Side-chain swaps in a minibinder against a Massilia Rap1a domain protein

The target is a Rap1a immunity protein domain-containing protein from Massilia, and the sequence shown may be a single domain of it.

Target sequence: MARKQQTATYAVALLVAMLPVEVPAAPYIPTLTGEKFVRDMLAAPDNGAASMRRERAMGYMDGVMDGTAGLLWCPAGQHVGHELNYLAAEQMKSLPAEQLKKGAAPLVVAALAKIYPCPIKRRPS

Starting binder sequence: GLSEDELVAIMPSLSEEELEAFVEKELAKAKTVEEVLRVREALNRAYPIGGPKVAKGFVLVHEAEKRKRAEEARAQ

Backbone model:
């Protein structure tokens, strides 16, 4: 009966089809470096390009905060306007230049975690 | 110490260095967390666009808030 051989063939084909096909990760080039984030946040206000770059940096950081709050840093109390943006930028300003060449998002999260660390986790029950 | 409205009236006339010294002075007078946060609110209102001038003020307020909260916790 040819069906047993067809069953074995399908079993091998299914195993091959079930193997994960992993696409190699392409290098991600961050849209904003730590250096540019700090520069844009701390630039003097004007009615032109510096103010637009600051607004871009603020919006970039809003997305980072929205995706990470309560997971990687834990906001406490109430805060005002741009306070967190400036606290993060001032914290990052002191980082070595080599670190500031990296993407801004991980550096912003690290700064926020220093400012508003998450509580020590409770024992699991 | 000065009211929030008085702080807001004074701050925009100050240079960056003058603002930093003014904020340090007002925070040194603060006796409660509420008084520290009054300075924070004044900074927010005085500099709605932001910039490097106000950034140091927010750092000083944050540091003062932490110290004052620790003092209040120990007193209880």
């Amino acid at each position: 009966m040819a069906r047993k051989q067809q069953t074995a063939t399908y079993a091998v084909a299914l195993l091959v089809a079930m193997l994960p096909v992993e696409v190699p990760a392409a290098p991600y080039i961050p849209t904003l470096t730590g250096e540019k984030f700090v520069r844009d946040m701390l630039a003097a206000p004007d009615n032109g390009a510096a103010s637009m770059r600051r607004e871009r940096a603020m919006g970039y950081m809003d997305g980072v905060m929205d995706g990470t709050a309560g997971l990687l840093w834990c906001p406490a109390g109430q805060h005002v306007g741009h306070e967190l943006n400036y606290l993060a930028a001032e914290q990052m300003k002191s980082l070595p230049a080599e670190q500031l060449k990296k993407g801004a998002a991980p550096l912003v999260v690290a700064a926020l975690a220093k400012i508003y660390p998450c509580p020590i986790k409770r024992r699991p029950s | 110490g000065l009211s929030e409205d008085e702080l807001v009236a004074i701050m925009p006339s100050l240079s960056e260095e003058e603002l930093e010294a003014f904020v340090e002075k007002e925070l040194a007078k603060a006796k409660t967390v509420e008084e520290v946060l009054r300075v924070r609110e004044a900074l927010n209102r005085a500099y709605p666009i932001g910039g490097p001038k106000v950034a140091k003020g927010f750092v000083l307020v944050h540091e003062a808030e932490k110290r004052k909260r620790a003092e209040e916790a120990r007193a209880q």

Every structure and binding outcome here comes from computation, with no experimental measurement behind it.

The first candidate, F58R, is predicted to destabilize the complex severely. In the starting design, F58 on the binder's fourth helix lies against target V80, E83 and Y86, whereas the variant cannot be placed reliably on the target. Arginine could in principle pair with E83, but the result suggests that this site needs a hydrophobic ring more than a charge.

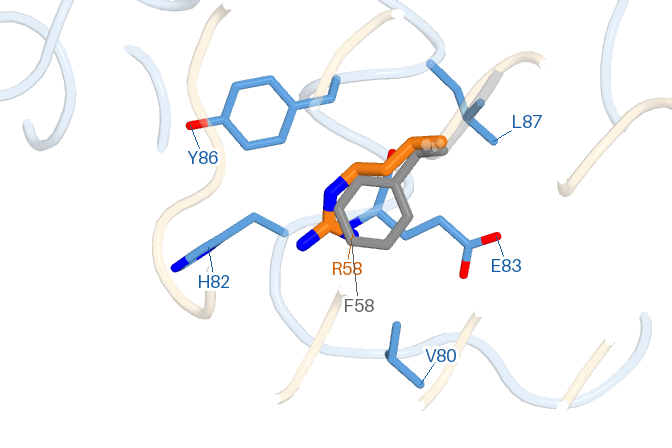
F58R is overlaid on the earlier pose near target V80, H82, E83, Y86 and L87, with the old side chain gray, the new one orange and target residues blue. Only one of the repeated predictions is pictured each time, with dashes for its possible hydrogen bonds; the discussion ignores those that don't recur across predictions.

R40L/G50Q/G51Q scores far below the starting design and has no dependable binding geometry. R40, on the binder's third helix, contacts target V80, forms a salt bridge with E83 and hydrogen bonds to the Q78 backbone. In the following binder loop, G50 only grazes target P45 and Y86, while the G51 backbone hydrogen bonds to Y86. Leucine cannot supply the polar interactions of R40, although the loop swaps may also contribute.

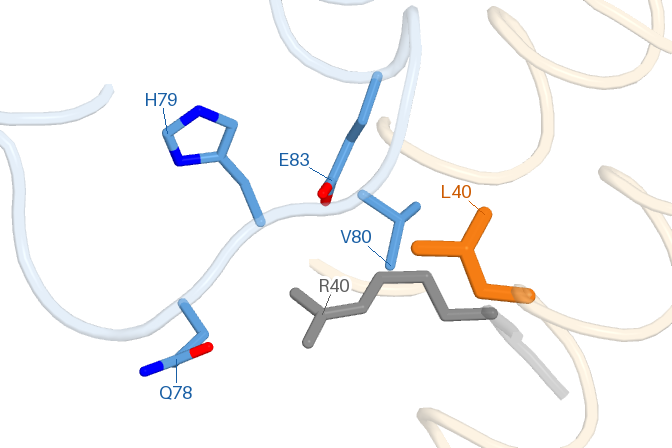
R40L is superimposed on the earlier pose beside target Q78, H79, V80 and E83.

P48R/K56Y brings a large predicted loss, with the binder's placement left uncertain. Binder P48 makes a backbone hydrogen bond to target H82 from the loop, and K56 on the fourth helix has only marginal contact with target E90. Removing proline may loosen the loop, and tyrosine removes a positive charge near an acid, but the two effects cannot be separated.

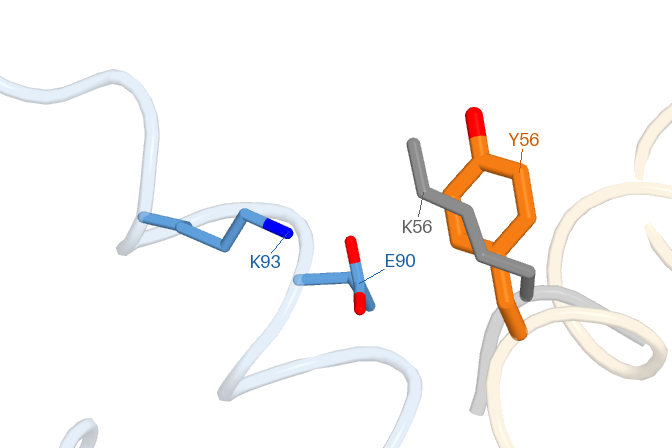
K56Y is shown on the earlier pose with target E90 and K93.

I49V/A55V/V59A is expected to reduce affinity sharply, and no well-defined complex emerges. Before the swaps, binder I49 rests against target P45, A55 against Y86 and E90, and V59 against E90. All the replacements are nonpolar, which points to shape as a possible cause: branched valine may crowd position 55, while the smaller side chains at 49 and 59 may leave gaps.

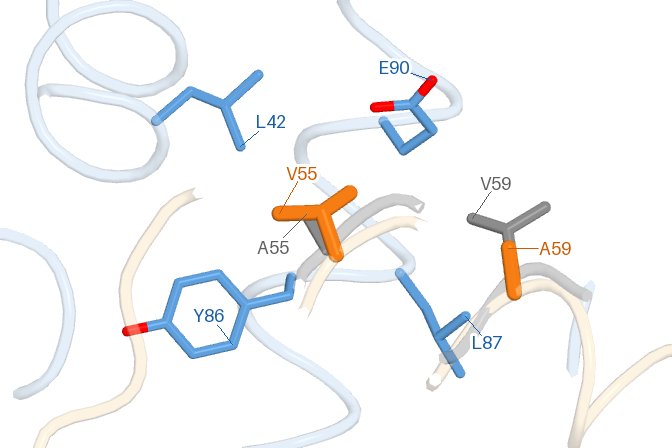
A55V and V59A appear with target L42, Y86, L87 and E90.

With N44F/I49D/P52L, the design falls far below the start and loses its defined position on the target. Binder N44, on the third helix, touches target V80, I49 meets P45, and P52 at the beginning of the fourth helix sits against target L42, A43 and A44. The larger side chains at 44 and 52 may fit poorly, and aspartate puts a charge at a nonpolar contact. None is tested alone here.

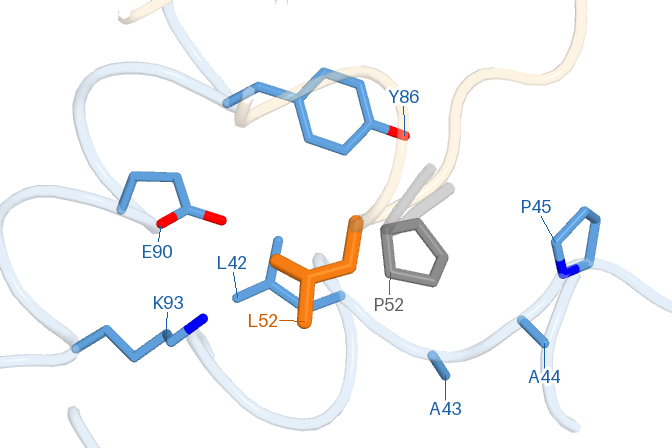
P52L is placed on the earlier pose among target L42, A43, A44, P45, Y86, E90 and K93.

G51R is predicted to destabilize the complex strongly. The backbone hydrogen bond from binder G51 to target Y86 gives way to a model with no trustworthy interface. Arginine is long and positively charged, so crowding or repulsion from nearby target R54 is plausible, although no modelled contact confirms either.

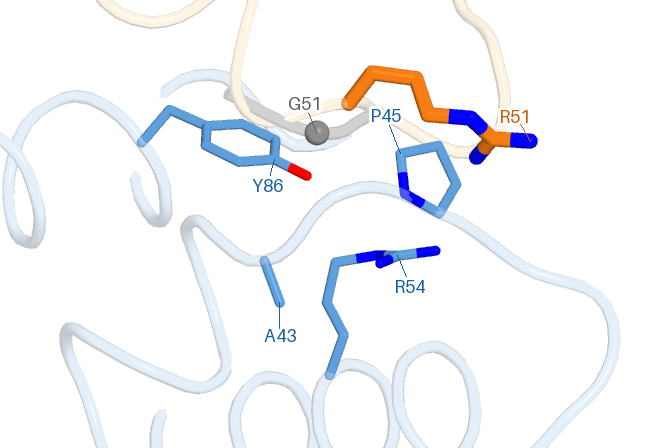
G51R is overlaid on the earlier pose near target A43, P45, R54 and Y86.

G51P/P52N/A55M also gives a large predicted loss and an unresolved binding mode. It alters the binder residues that hydrogen bond to target Y86 (G51), cover L42 through A44 (P52) and fit against Y86 and E90 (A55). Proline restricts the backbone and lacks an amide hydrogen, and methionine needs much more room than alanine. Either could be responsible, so the result says little about N52 itself.

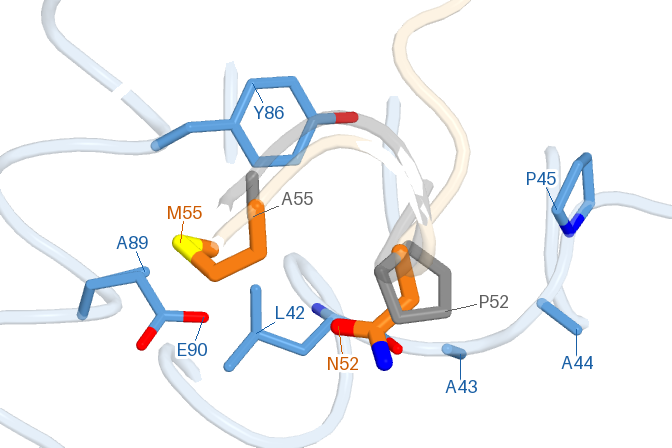
P52N and A55M are drawn on the earlier pose with target L42, A43, A44, P45, Y86, A89 and E90.

R40F/P48V scores far below the starting design, again without a credible docked structure. Phenylalanine cannot reproduce the salt bridge from binder R40 to target E83 or its hydrogen bond to Q78, and valine may relax the loop that presents the P48 backbone to target H82. Each position has now changed in more than one losing combination, which implicates both without isolating either.

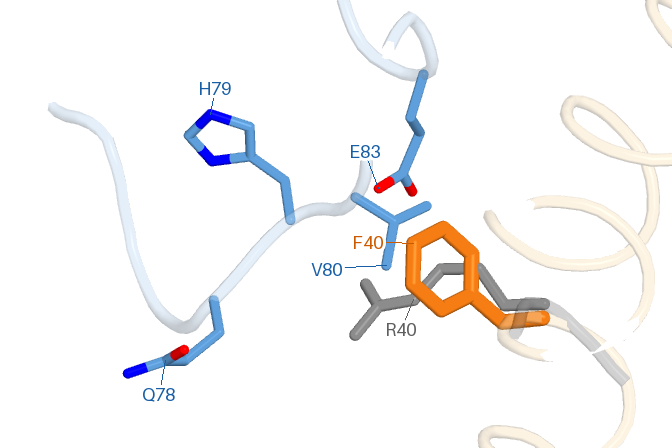
R40F is superimposed on the earlier pose beside target Q78, H79, V80 and E83.

E41Q/I49E/G51Q is expected to enhance affinity and becomes the working design. Binder position 41 only skims target V80 before and after. E49 gives up the isoleucine contact with target P45 and lightly brushes H82, while Q51 trades the backbone hydrogen bond to Y86 for faint contact with R54 and Y86. Binder P52 shifts from target A43 and A44 toward R54. These contacts do not explain the gain, but they show that position 51 need not be glycine.

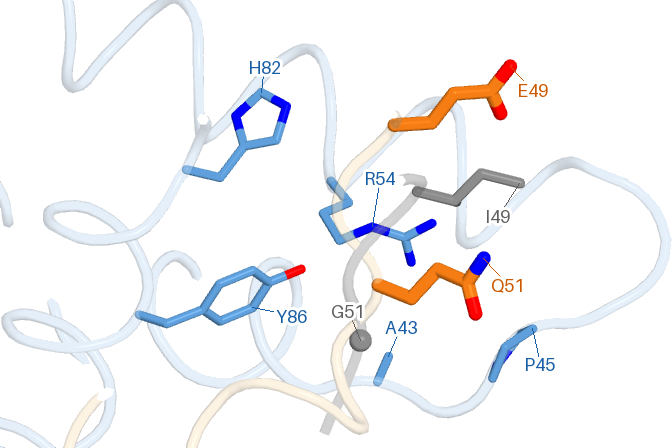
I49E and G51Q are shown with target A43, P45, R54, H82 and Y86.

F58K/V59W is predicted to destabilize the complex greatly relative to the new working design, and its orientation on the target is indeterminate. Binder F58 had covered target V80, E83 and Y86, with V59 against L87 and E90. Lysine at 58 echoes the loss with arginine, consistent with a need for the ring, and tryptophan may be too large for the space at 59.

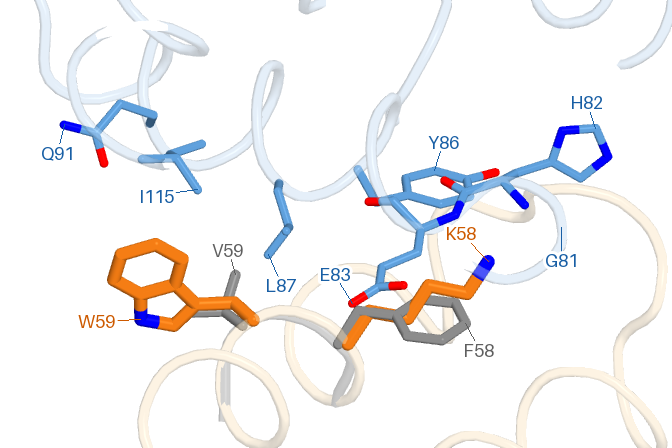
F58K and V59W are laid onto the earlier pose near target G81, H82, E83, Y86, L87, Q91 and I115.

R40N/K56Y brings a steep predicted loss and no reliable model of the complex. Asparagine is neutral and much shorter than binder R40, so it cannot keep the salt bridge to target E83 and may not reach Q78. Tyrosine removes the like-charge approach of binder K56 to target K93, but any such relief is evidently insufficient.

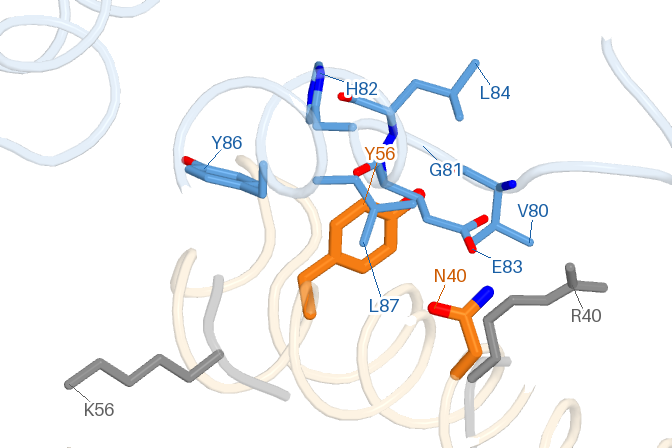
R40N and K56Y are modelled on the earlier pose, with target V80, G81, H82, E83, L84, Y86 and L87 drawn.

K56R scores above the working design and is carried forward. Where the binder's lysine sat close to positively charged target K93, arginine forms a salt bridge with target E90. An unfavorable approach between binder E65 and target E83 also disappears. Because this swap stands alone, the predicted gain belongs to it, probably because the broad guanidinium group reaches and engages E90 better than lysine's amine.

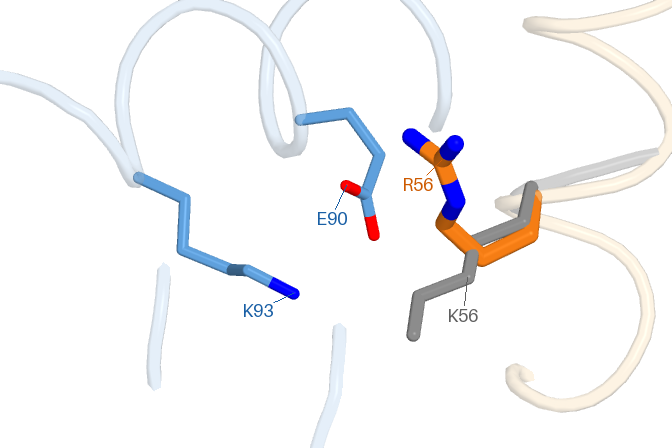
K56R appears beside target E90 and K93.

P52E/R56Q is expected to reduce affinity substantially, leaving the binder without a settled position. Binder P52 had been against target L42 and R54, and R56 was paired with E90. Glutamine forfeits that salt bridge, while glutamate puts a charge beside hydrophobic L42. Both are plausible costs, and the nearby positive charge of target R54 does not appear to compensate.

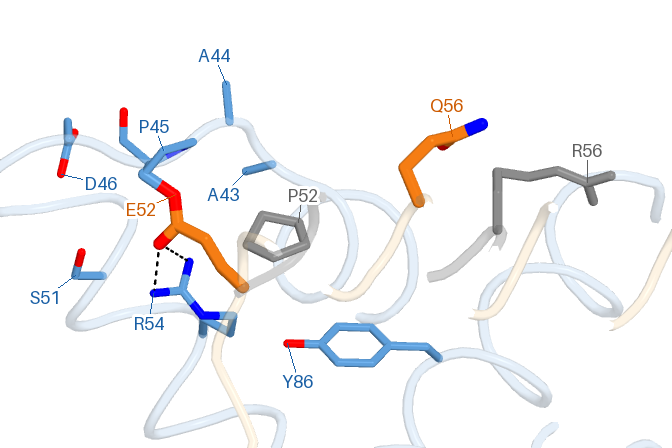
P52E and R56Q are shown with target A43, A44, P45, D46, S51, R54 and Y86.

R40K/F58L/H62I scores far below the working design, though it retains a defined interface. Binder K40 keeps the salt bridge to target E83 but loses Q78 and V80. L58 still meets target E83 and Y86 but no longer V80. On the fourth helix, I62 keeps the histidine's contacts with target L87 and Y116, exchanging I115 for E83.

Elsewhere in this candidate, binder N44 gains a hydrogen bond to target H82, and K66 touches target I115 and bonds to its backbone. However, the binder loop loses backbone hydrogen bonds present in the working design, from E49 to target H82 and from G50 to Y86, and P52 leaves target R54. Keeping the charge at 40 and nonpolar character at 58 thus appears insufficient in this combination.

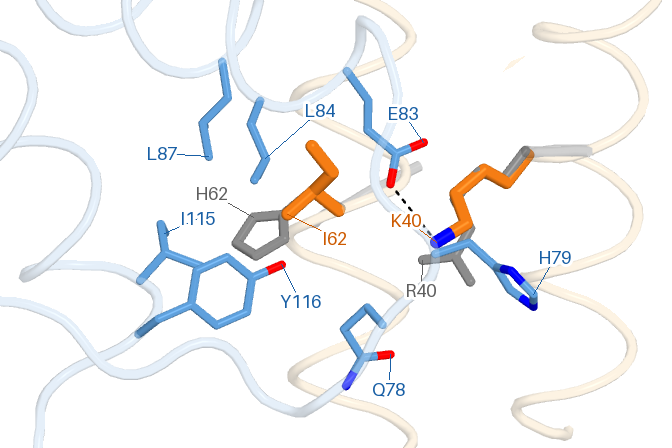
H62I and R40K are drawn with target Q78, H79, E83, L84, L87, I115 and Y116.

The single swap P52F is predicted to destabilize the complex severely. Binder P52 fits against target L42 and R54, whereas no convincing arrangement is found with phenylalanine. Together with the earlier combinations containing leucine or glutamate here, this suggests limited room at the start of the helix.

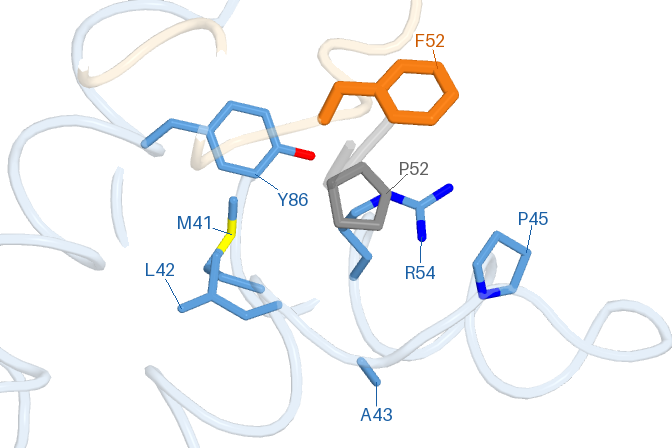
P52F is overlaid on the earlier pose among target M41, L42, A43, P45, R54 and Y86.

N44H/P52N gives a predicted gain and becomes the working design. Binder N44 had touched target V80 and hydrogen bonded to the G81 backbone, while H44 bonds to E83 instead. Binder N52 keeps target L42 and exchanges R54 for A43 and A44. Asparagine is compact and often favorable at helix starts, which may suit this site, though neither swap is isolated.

The binder loop also adjusts. The E49 backbone bonds to target R54 in place of H82, and Q51 meets P45 and takes over the backbone bond to Y86 from G50. Binder R40 loses contact with target V80. The earlier loss with P52N may therefore reflect its accompanying swaps or the different background.

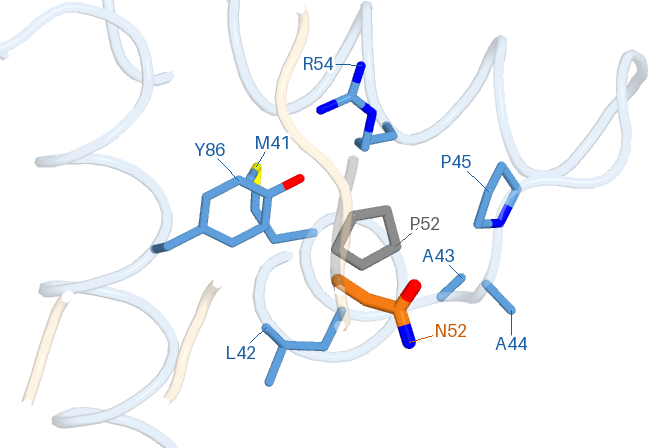
P52N is shown with target M41, L42, A43, A44, P45, R54 and Y86.

Y47Q/V59I/E65K is expected to reduce affinity markedly, and its docking is uncertain. Binder Y47 in the loop had only slight contact with target H82, E65 on the fourth helix had no persistent target contact, and V59 lay against L87 and E90. Isoleucine may overfill that site, or the other swaps may disturb the binder itself, but the contacts leave the cause open.

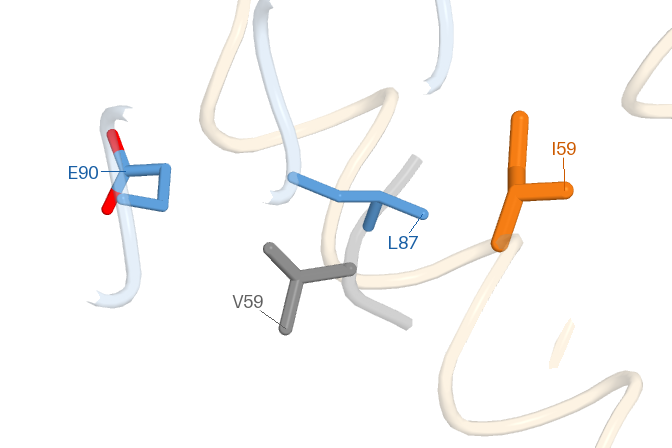
V59I is superimposed on the earlier pose next to target L87 and E90.

The best design overall carries E41Q/N44H/I49E/G51Q/P52N/K56R. It scores far above the starting design, and its interface is predicted with confidence.

Final binder sequence: GLSEDELVAIMPSLSEEELEAFVEKELAKAKTVEEVLRVRQALHRAYPEGQNKVARGFVLVHEAEKRKRAEEARAQ

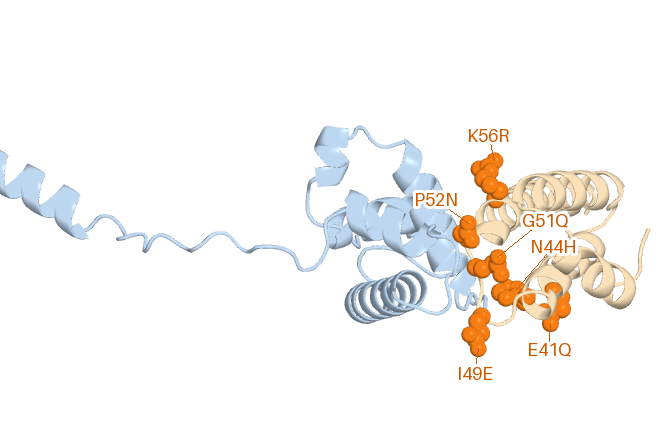
The whole final complex is shown with the target pale blue, the binder pale orange and side chains that differ from the start as orange spheres.

The predictions favor a binder that surrounds a nonpolar core with polar partners for the target's acids. The core is binder F58 against target H82, E83 and Y86, with V54 and A55 against Y86, V59 against L87 and E90, and H62 against L87, I115 and Y116. Arginine is preferred at binder positions 40 and 56, pairing with target E83 and E90 respectively, and H44 offers E83 a hydrogen bond. In the loop, E49 and Q51 bond through their backbones to target R54 and Y86, and a compact residue at 52, asparagine or proline, fits against target L42.

The clearest swaps to avoid, each with a large predicted loss on its own, are arginine at binder position 51 or 58 and phenylalanine at 52. With less certainty, since the evidence comes from combinations, the predictions also disfavor replacing R40 or P48, removing the charge at 56, enlarging A55 and changing the size of V59.